Scientist: The target is a bacterial HEPN domain-containing protein: MSEDFASAAVRHFRDGTLLEGERRIPNADQLFGFAAECAIKSALVGLPGCADSGGLARKHVVHIDELWGRAQLQSIQKRYPGLMAVLKGLQQPFADWSTNQRYGPDDIVTEEVLKCHHRAALRVLGSVGLSGVRREE

The starting binder is a nanobody: QVQLQESGGGLVQAGGSLRLSCAASGSISDDGFVTWYRQAPGKQREWVATMYDDDTINYASSVEGRFTLSRDNAKNTVYLQMNSLKPEDTAVYYCNLLRNLEQYWGQGTQVTVSS

A model of the two together, with the target as the first chain:
């Protein structure tokens, strides 16, 4: 299996935005968590000690609720100082996010929580340079 | 569609100051993040500072305390005030706007700090 965290992050963020616009709150929220997770993993996979030819190191094979803390590495500070600023500046914004929420009732995620996760995800994706890149020429 | 234009670059002696402007054409929503980057010849582009949509600002450690980011929403303009300039601040400075994963770049403005 070939992982592409950068493409996955962008896809999840765009689909989350689409669902949010349609008031599909719990699923939009899940996708923003996955988008932030994939964006951080896209940064880690290219750093020494965080991956090898077999993929991402096991301590980083976790979901966004745990990954936020585990990604605060000296190598991230050196290579992605903007991402480190986001990771340190927001206090565990996905601590209330879990894949188990997909089994919950329709109101398990509020609009306020969704907005928090959306903004955190956008800051993470932007800080690692992920976008729908346009050729300006 | 948003077009960005940087201005305010130039040649300055070490210890001096410059203020860069990033003017946006057209309407932009409050949801955008404005980031300054810089790139010296032969080096990778370096993050300098980001202003988020809630006016929170993060600075790179190399510029914190010396550079200040601010904006004037009526003019759709963001400013980077650069004080206590050092030769290592010499670079082309680029303004970037990120909104809904759409990135908009200016053409850059040259800052040269002589010793």
């Amino acid at each position: 299996m070939s992982e592409d965290f950068a493409s996955a992050a962008v896809r999840h963020f765009r689909d989350g935005t689409l669902l949010e616009g349609e008031r599909r709150i719990p699923n939009a929220d899940q996708l923003f968590g996955f988008a932030a997770e994939c964006a951080i993993k896209s940064a880690l996979v290219g750093l020494p000690g965080c991956a090898d030819s077999g993929g991402l190191a096991r301590k980083h094979v976790v979901h966004i609720d745990e990954l936020w803390g585990r990604a605060q590495l000296q190598s991230i500070q050196k290579r992605y100082p903007g991402l480190m600023a986001v990771l340190k500046g927001l206090q565990q914004p996905f601590a209330d996010w879990s894949t188990n929420q997909r089994y919950g009732p329709d109101d398990i995620v509020t609009e306020e929580v969704l907005k928090c996760h959306h903004r955190a995800a956008l800051r993470v994706l932007g800080s690692v340079g992920l976008s729908g890149v346009r050729r300006e020429e | 569609q948003v077009q960005l234009q940087e201005s305010g670059g130039g040649l300055v002696q070490a210890g001096g100051s410059l203020r860069l402007s990033c003017a946006a054409s057209g309407s932009i929503s409050d949801d955008g993040f404005v980031t300054w980057y810089r790139q010296a010849p032969g080096k990778q582009r370096e993050w300098v500072a980001t202003m988020y949509d809630d006016d929170t600002i993060n600075y790179a450690s190399s510029v914190e305390g010396r550079f200040t980011l601010s904006r004037d929403n009526a003019k759709n303009t963001v400013y980077l005030q650069m004080n206590s300039l050092k030769p290592e601040d010499t670079a082309v400075y680029y303004c970037n706007l990120l909104r809904n994963l759409e990135q908009y770049w200016g053409q850059g403005t040259q800052v040269t700090v002589s010793s």

Where do they meet?

Colleague: With each chain numbered sequentially, the binder's CDR2 faces target R119 and R123, CDR1 rests on target L122 and R123, and framework W47 covers target P81, G82 and A85. CDR3 reaches the target's hydrophobic F13, L122 and L125 and its loop around G132. All structures and outcomes here are computed predictions, not measurements.

Scientist: Binder E102, in CDR3, has no steady target contact. What does E102->Y do?

Colleague: The mutant ranks lower and has no reliable pose. No lost contact explains why.

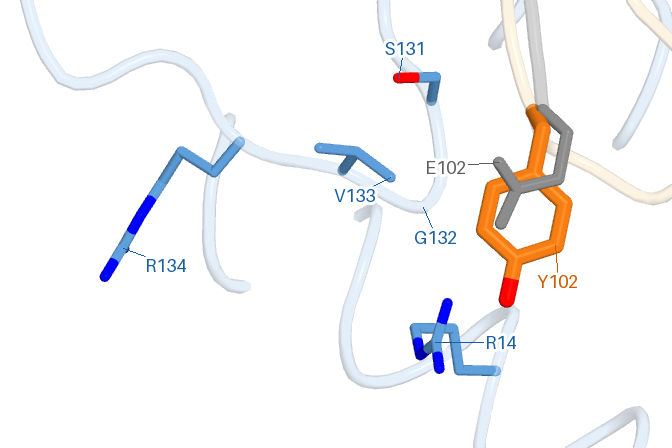
E102->Y, with the old side chain gray, the new one orange, and target residues including R14, S131 and R134 blue. Only one of the repeated predictions is pictured each time, with dashes for its possible hydrogen bonds; some don't hold up in repeat predictions, and the text doesn't count them.

Scientist: And D53->S, removing CDR2 salt bridges to target R119 and R123?

Colleague: It is predicted to bind far worse, and its placement becomes uncertain. The two arginines probably favor a negative charge nearby.

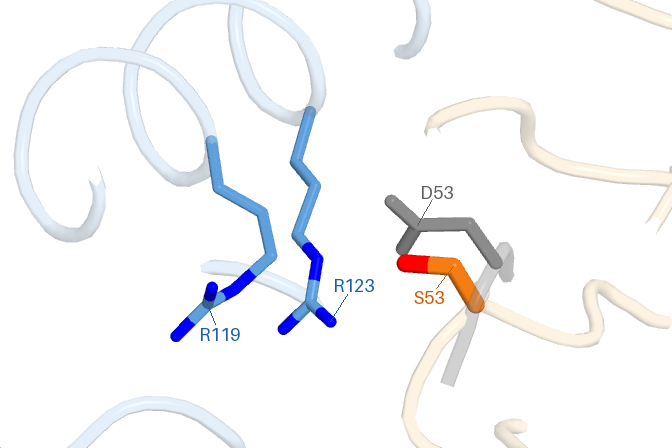
D53->S beside target R119 and R123.

Scientist: Neighboring D54 also pairs with target R123. What about D54->Y?

Colleague: The modelled interface deteriorates sharply, leaving no dependable pose. An aromatic ring apparently cannot replace that charge pairing.

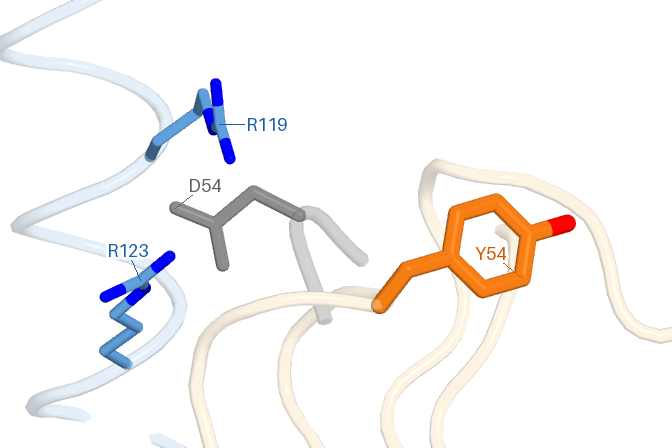
D54->Y overlaid on the parent pose, with target R119 and R123.

Scientist: CDR2's Y52 lies against target R123. How does Y52->G fare?

Colleague: It ranks far lower, without a settled position. Glycine removes the ring, which likely supports the arginine's flat, charged end.

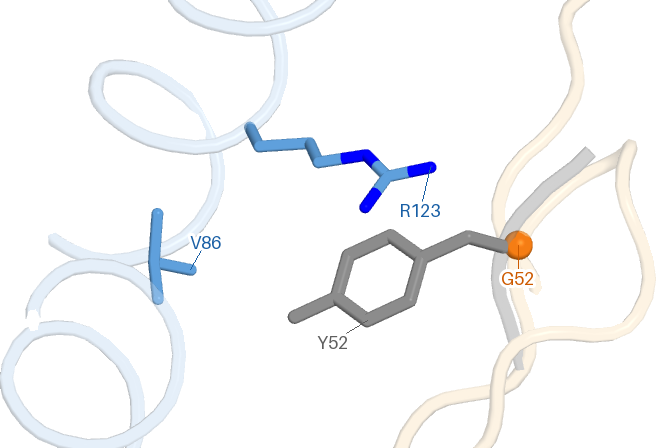
Y52->G overlaid on the parent pose, with target V86 and R123.

Scientist: What of N58->D, where CDR2 touches target A85?

Colleague: Predicted binding is much worse, and the docking is unclear. A charge may be costly to bury against alanine, which offers it no partner.

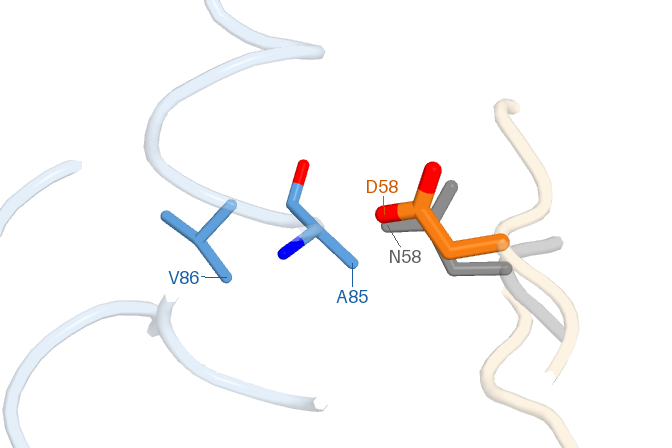
N58->D near target A85 and V86.

Scientist: Back at the binder's unengaged E102, what about E102->Q?

Colleague: That ranks far lower, with no trustworthy pose. Glutamine keeps the size but drops the charge, so longer-range attraction to target arginines may matter, though the contacts don't show it.

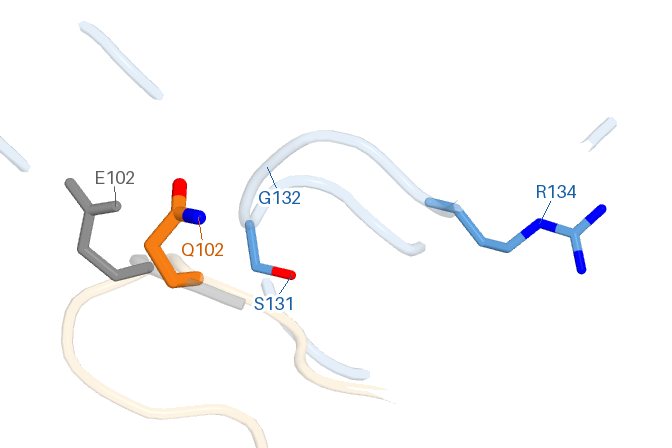
E102->Q near target S131, G132 and R134.

Scientist: CDR3's Q103 rests on target S131. What happens with Q103->H?

Colleague: The modelled interface improves, and this becomes the parent sequence. H103 meets target G129 and hydrogen-bonds to the backbone of target L130, plausibly anchoring CDR3 to that loop. Meanwhile, binder D53 loses its salt bridge to target R119.

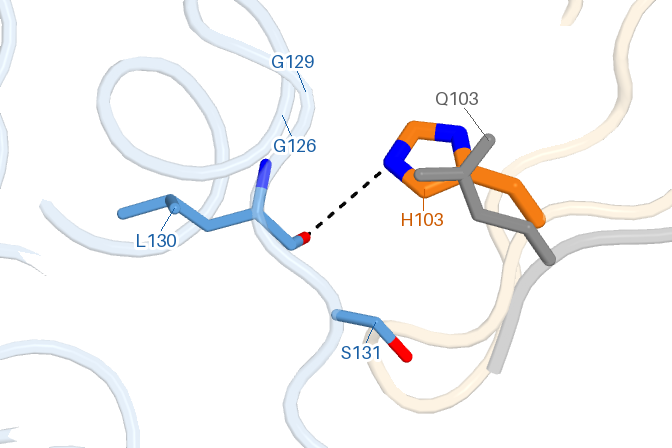
Q103->H with target G126, G129, L130 and S131.

Scientist: Consider Y52->Q + L101->I. Y52 touches target R123, while CDR3's L101 contacts target F13, L125, S131 and G132, sharing a backbone hydrogen bond with the last.

Colleague: The pair ranks far lower and cannot be placed reliably. Losing the ring or branching close to the bonded backbone could each be responsible.

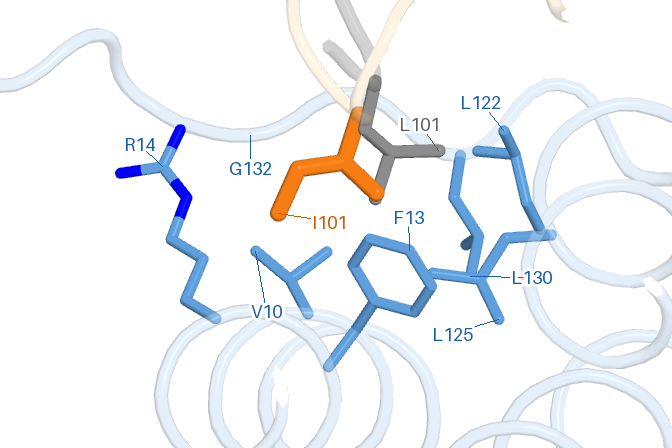
L101->I among target F13, L122, L125 and G132.

Scientist: How about N100->D, at a CDR3 position with no lasting target contact?

Colleague: It is predicted to bind worse. D100 finds no steady partner either, and binder H103 loses contact with target G129, suggesting an indirect shift in CDR3.

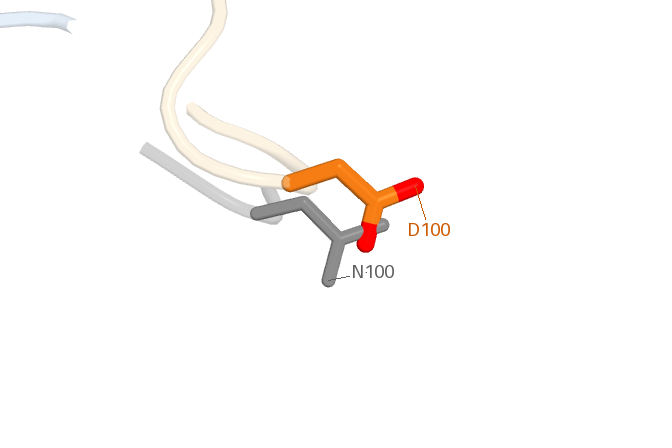
N100->D, with no target residue close enough to draw.

Scientist: And N58->S + L101->F, changing the residue on target A85 and the one on target F13, L125 and the loop?

Colleague: The modelled interface deteriorates greatly, with no convincing pose. Phenylalanine might crowd its site, or serine fall short of its partner; the effects aren't separable.

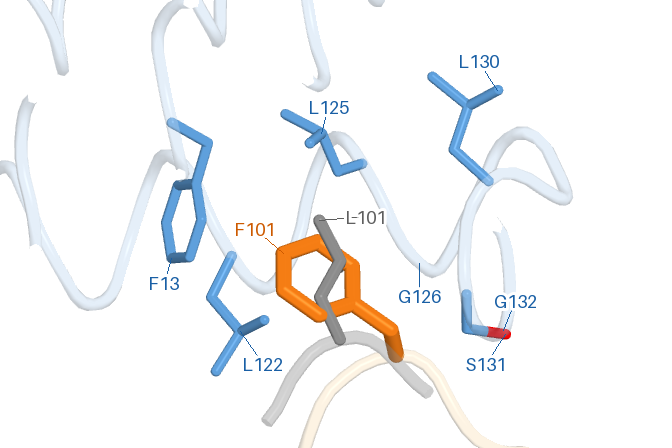
L101->F among target F13, L122, L125 and G132.

Scientist: In CDR1, G32 has no stable contact and F33 lies on target L122 and R123. What does G32->S + F33->H give?

Colleague: A mutant that ranks higher, so both substitutions join the parent sequence. S32 still lacks a steady contact and H33 touches the same target pair, so this mutant alone credits neither.

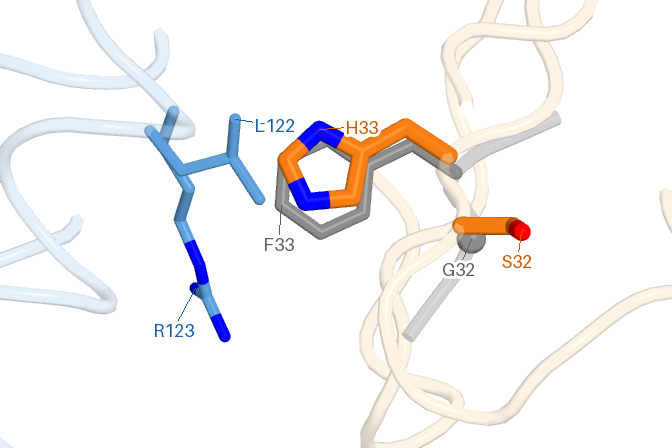
G32->S + F33->H beside target L122 and R123.

Scientist: Suppose H33->F restores phenylalanine against target L122 and R123, keeping binder S32?

Colleague: It ranks lower, so histidine does help in this background, and it stays. The contacts are unchanged; perhaps a smaller, polar ring better suits a surface shared by leucine and arginine.

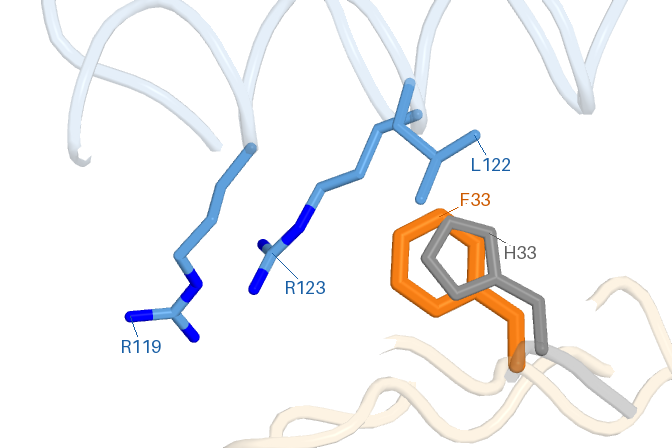
H33->F with target R119, L122 and R123.

Scientist: What about Y52->M + E102->F? Y52 leans on target R123, and E102 now grazes target S131.

Colleague: Predicted binding is far worse, and no clear pose emerges. Both positions were sensitive alone, so either the lost tyrosine or the lost charge may contribute.

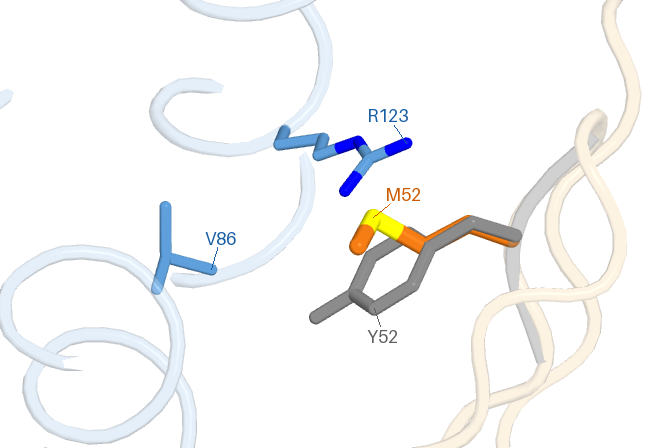
Y52->M overlaid on the parent pose, with target V86 and R123.

Scientist: CDR3's L98 touches target L122. How does L98->F do?

Colleague: It is predicted to bind better and enters the parent sequence. F98 spans target L122, L125 and G126, while binder L101 gives up target L125. The larger ring probably fills space that glycine leaves open on the target helix.

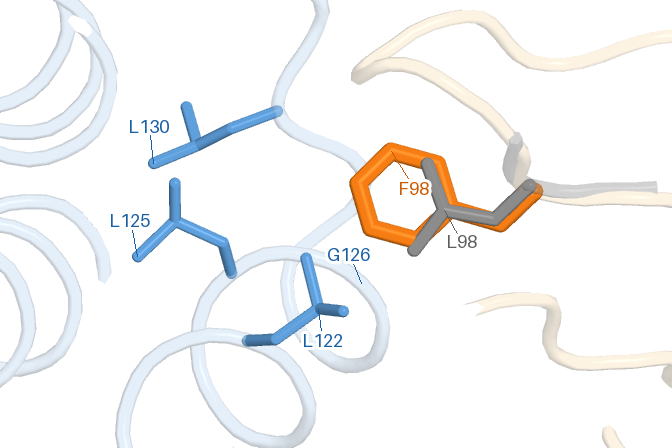
L98->F with target L122, L125, G126 and L130.

Scientist: And Y52->T by itself, replacing the ring against target R123?

Colleague: The mutant ranks far lower, its pose unresolved. A hydroxyl on a short side chain seems no substitute for tyrosine's reach and flat face.

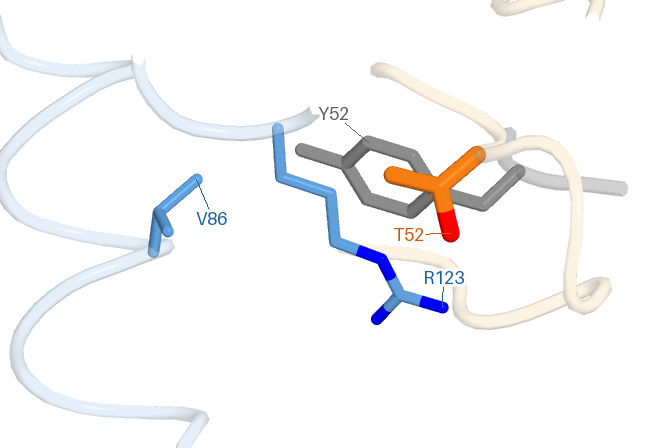
Y52->T overlaid on the parent pose, with target V86 and R123.

Scientist: Binder D54 now forms salt bridges with target R119 and R123, and binder E102 rests on target V133. What of D54->E + E102->W?

Colleague: The modelled interface deteriorates severely, leaving the placement in doubt. Glutamate keeps the charge but may be too long, while tryptophan adds bulk and removes an acid. Neither can be blamed individually.

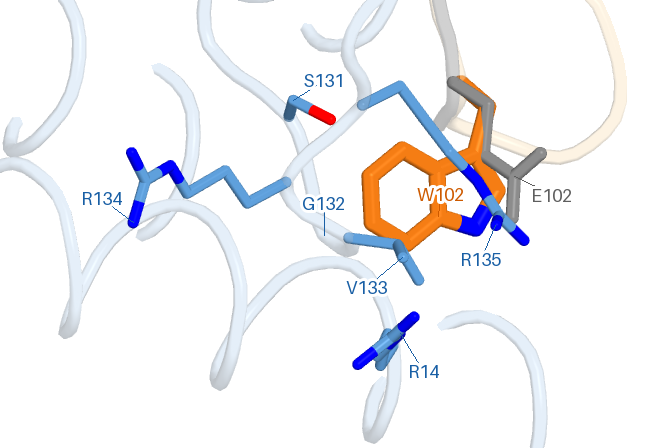
E102->W overlaid on the parent pose, near target R14, V133, R134 and R135.

Scientist: CDR2's T56 only brushes target R123. What does T56->D do?

Colleague: The ranking is essentially unchanged, so the parent sequence keeps threonine. D56 does form a salt bridge with target R123, but that arginine already has an acidic partner, so another may add little.

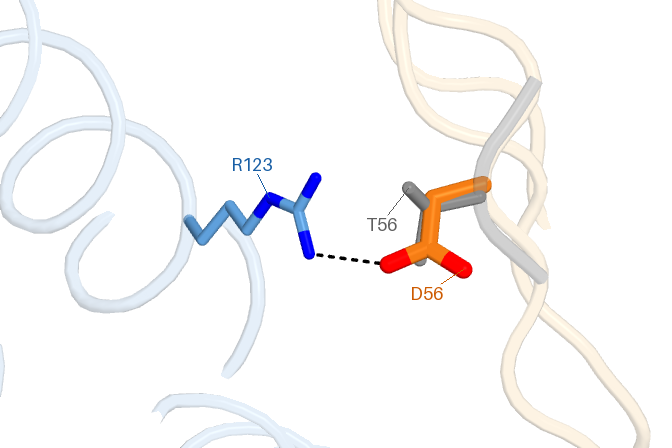
T56->D beside target R123.

Scientist: And L101->A? Binder L101 now sits against target F13 and R14, with its backbone hydrogen-bonded to target S131 and G132.

Colleague: It ranks lower. Alanine only skims target F13, L122, S131, G132 and V133, so leucine's bulk probably helps seat CDR3 for those backbone bonds.

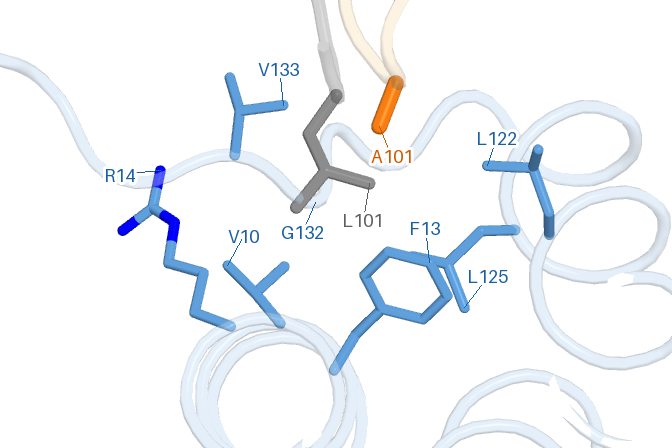
L101->A among target F13, R14, L122, G132 and V133.

Scientist: Which design comes out best overall?

Colleague: The one carrying G32->S + F33->H + L98->F + Q103->H, which ranks far above the start and has a confidently predicted interface: QVQLQESGGGLVQAGGSLRLSCAASGSISDDSHVTWYRQAPGKQREWVATMYDDDTINYASSVEGRFTLSRDNAKNTVYLQMNSLKPEDTAVYYCNLFRNLEHYWGQGTQVTVSS

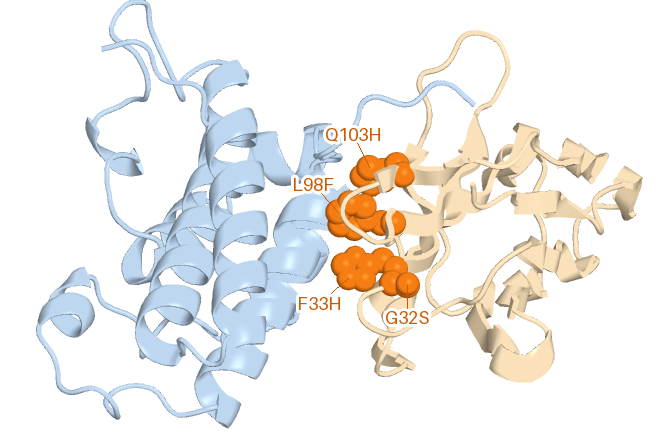
The final complex, with the target pale blue, the binder pale orange and side chains that differ from the start as orange spheres.

Scientist: So what does this target want from a binder?

Colleague: Around target R119 and R123, the predictions favor acids and rings: binder D54 for salt bridges, with Y52 and H33 lying against R123. Binder D53 mattered early, although its bridges are absent from the final model. Binder W47, never varied, and a neutral N58 cover the patch around target A85.

In CDR3, they favor aromatic F98 on the target helix, leucine at 101 beside target F13, and H103 bonding to the target loop's backbone.

They disfavor replacing binder Y52, removing the acids at 53, 54 or 102, and shrinking L101 to alanine. Extra negative charge is no general remedy, either: it ranks lower at binder positions 58 and 100, and gains nothing at 56 despite a new salt bridge.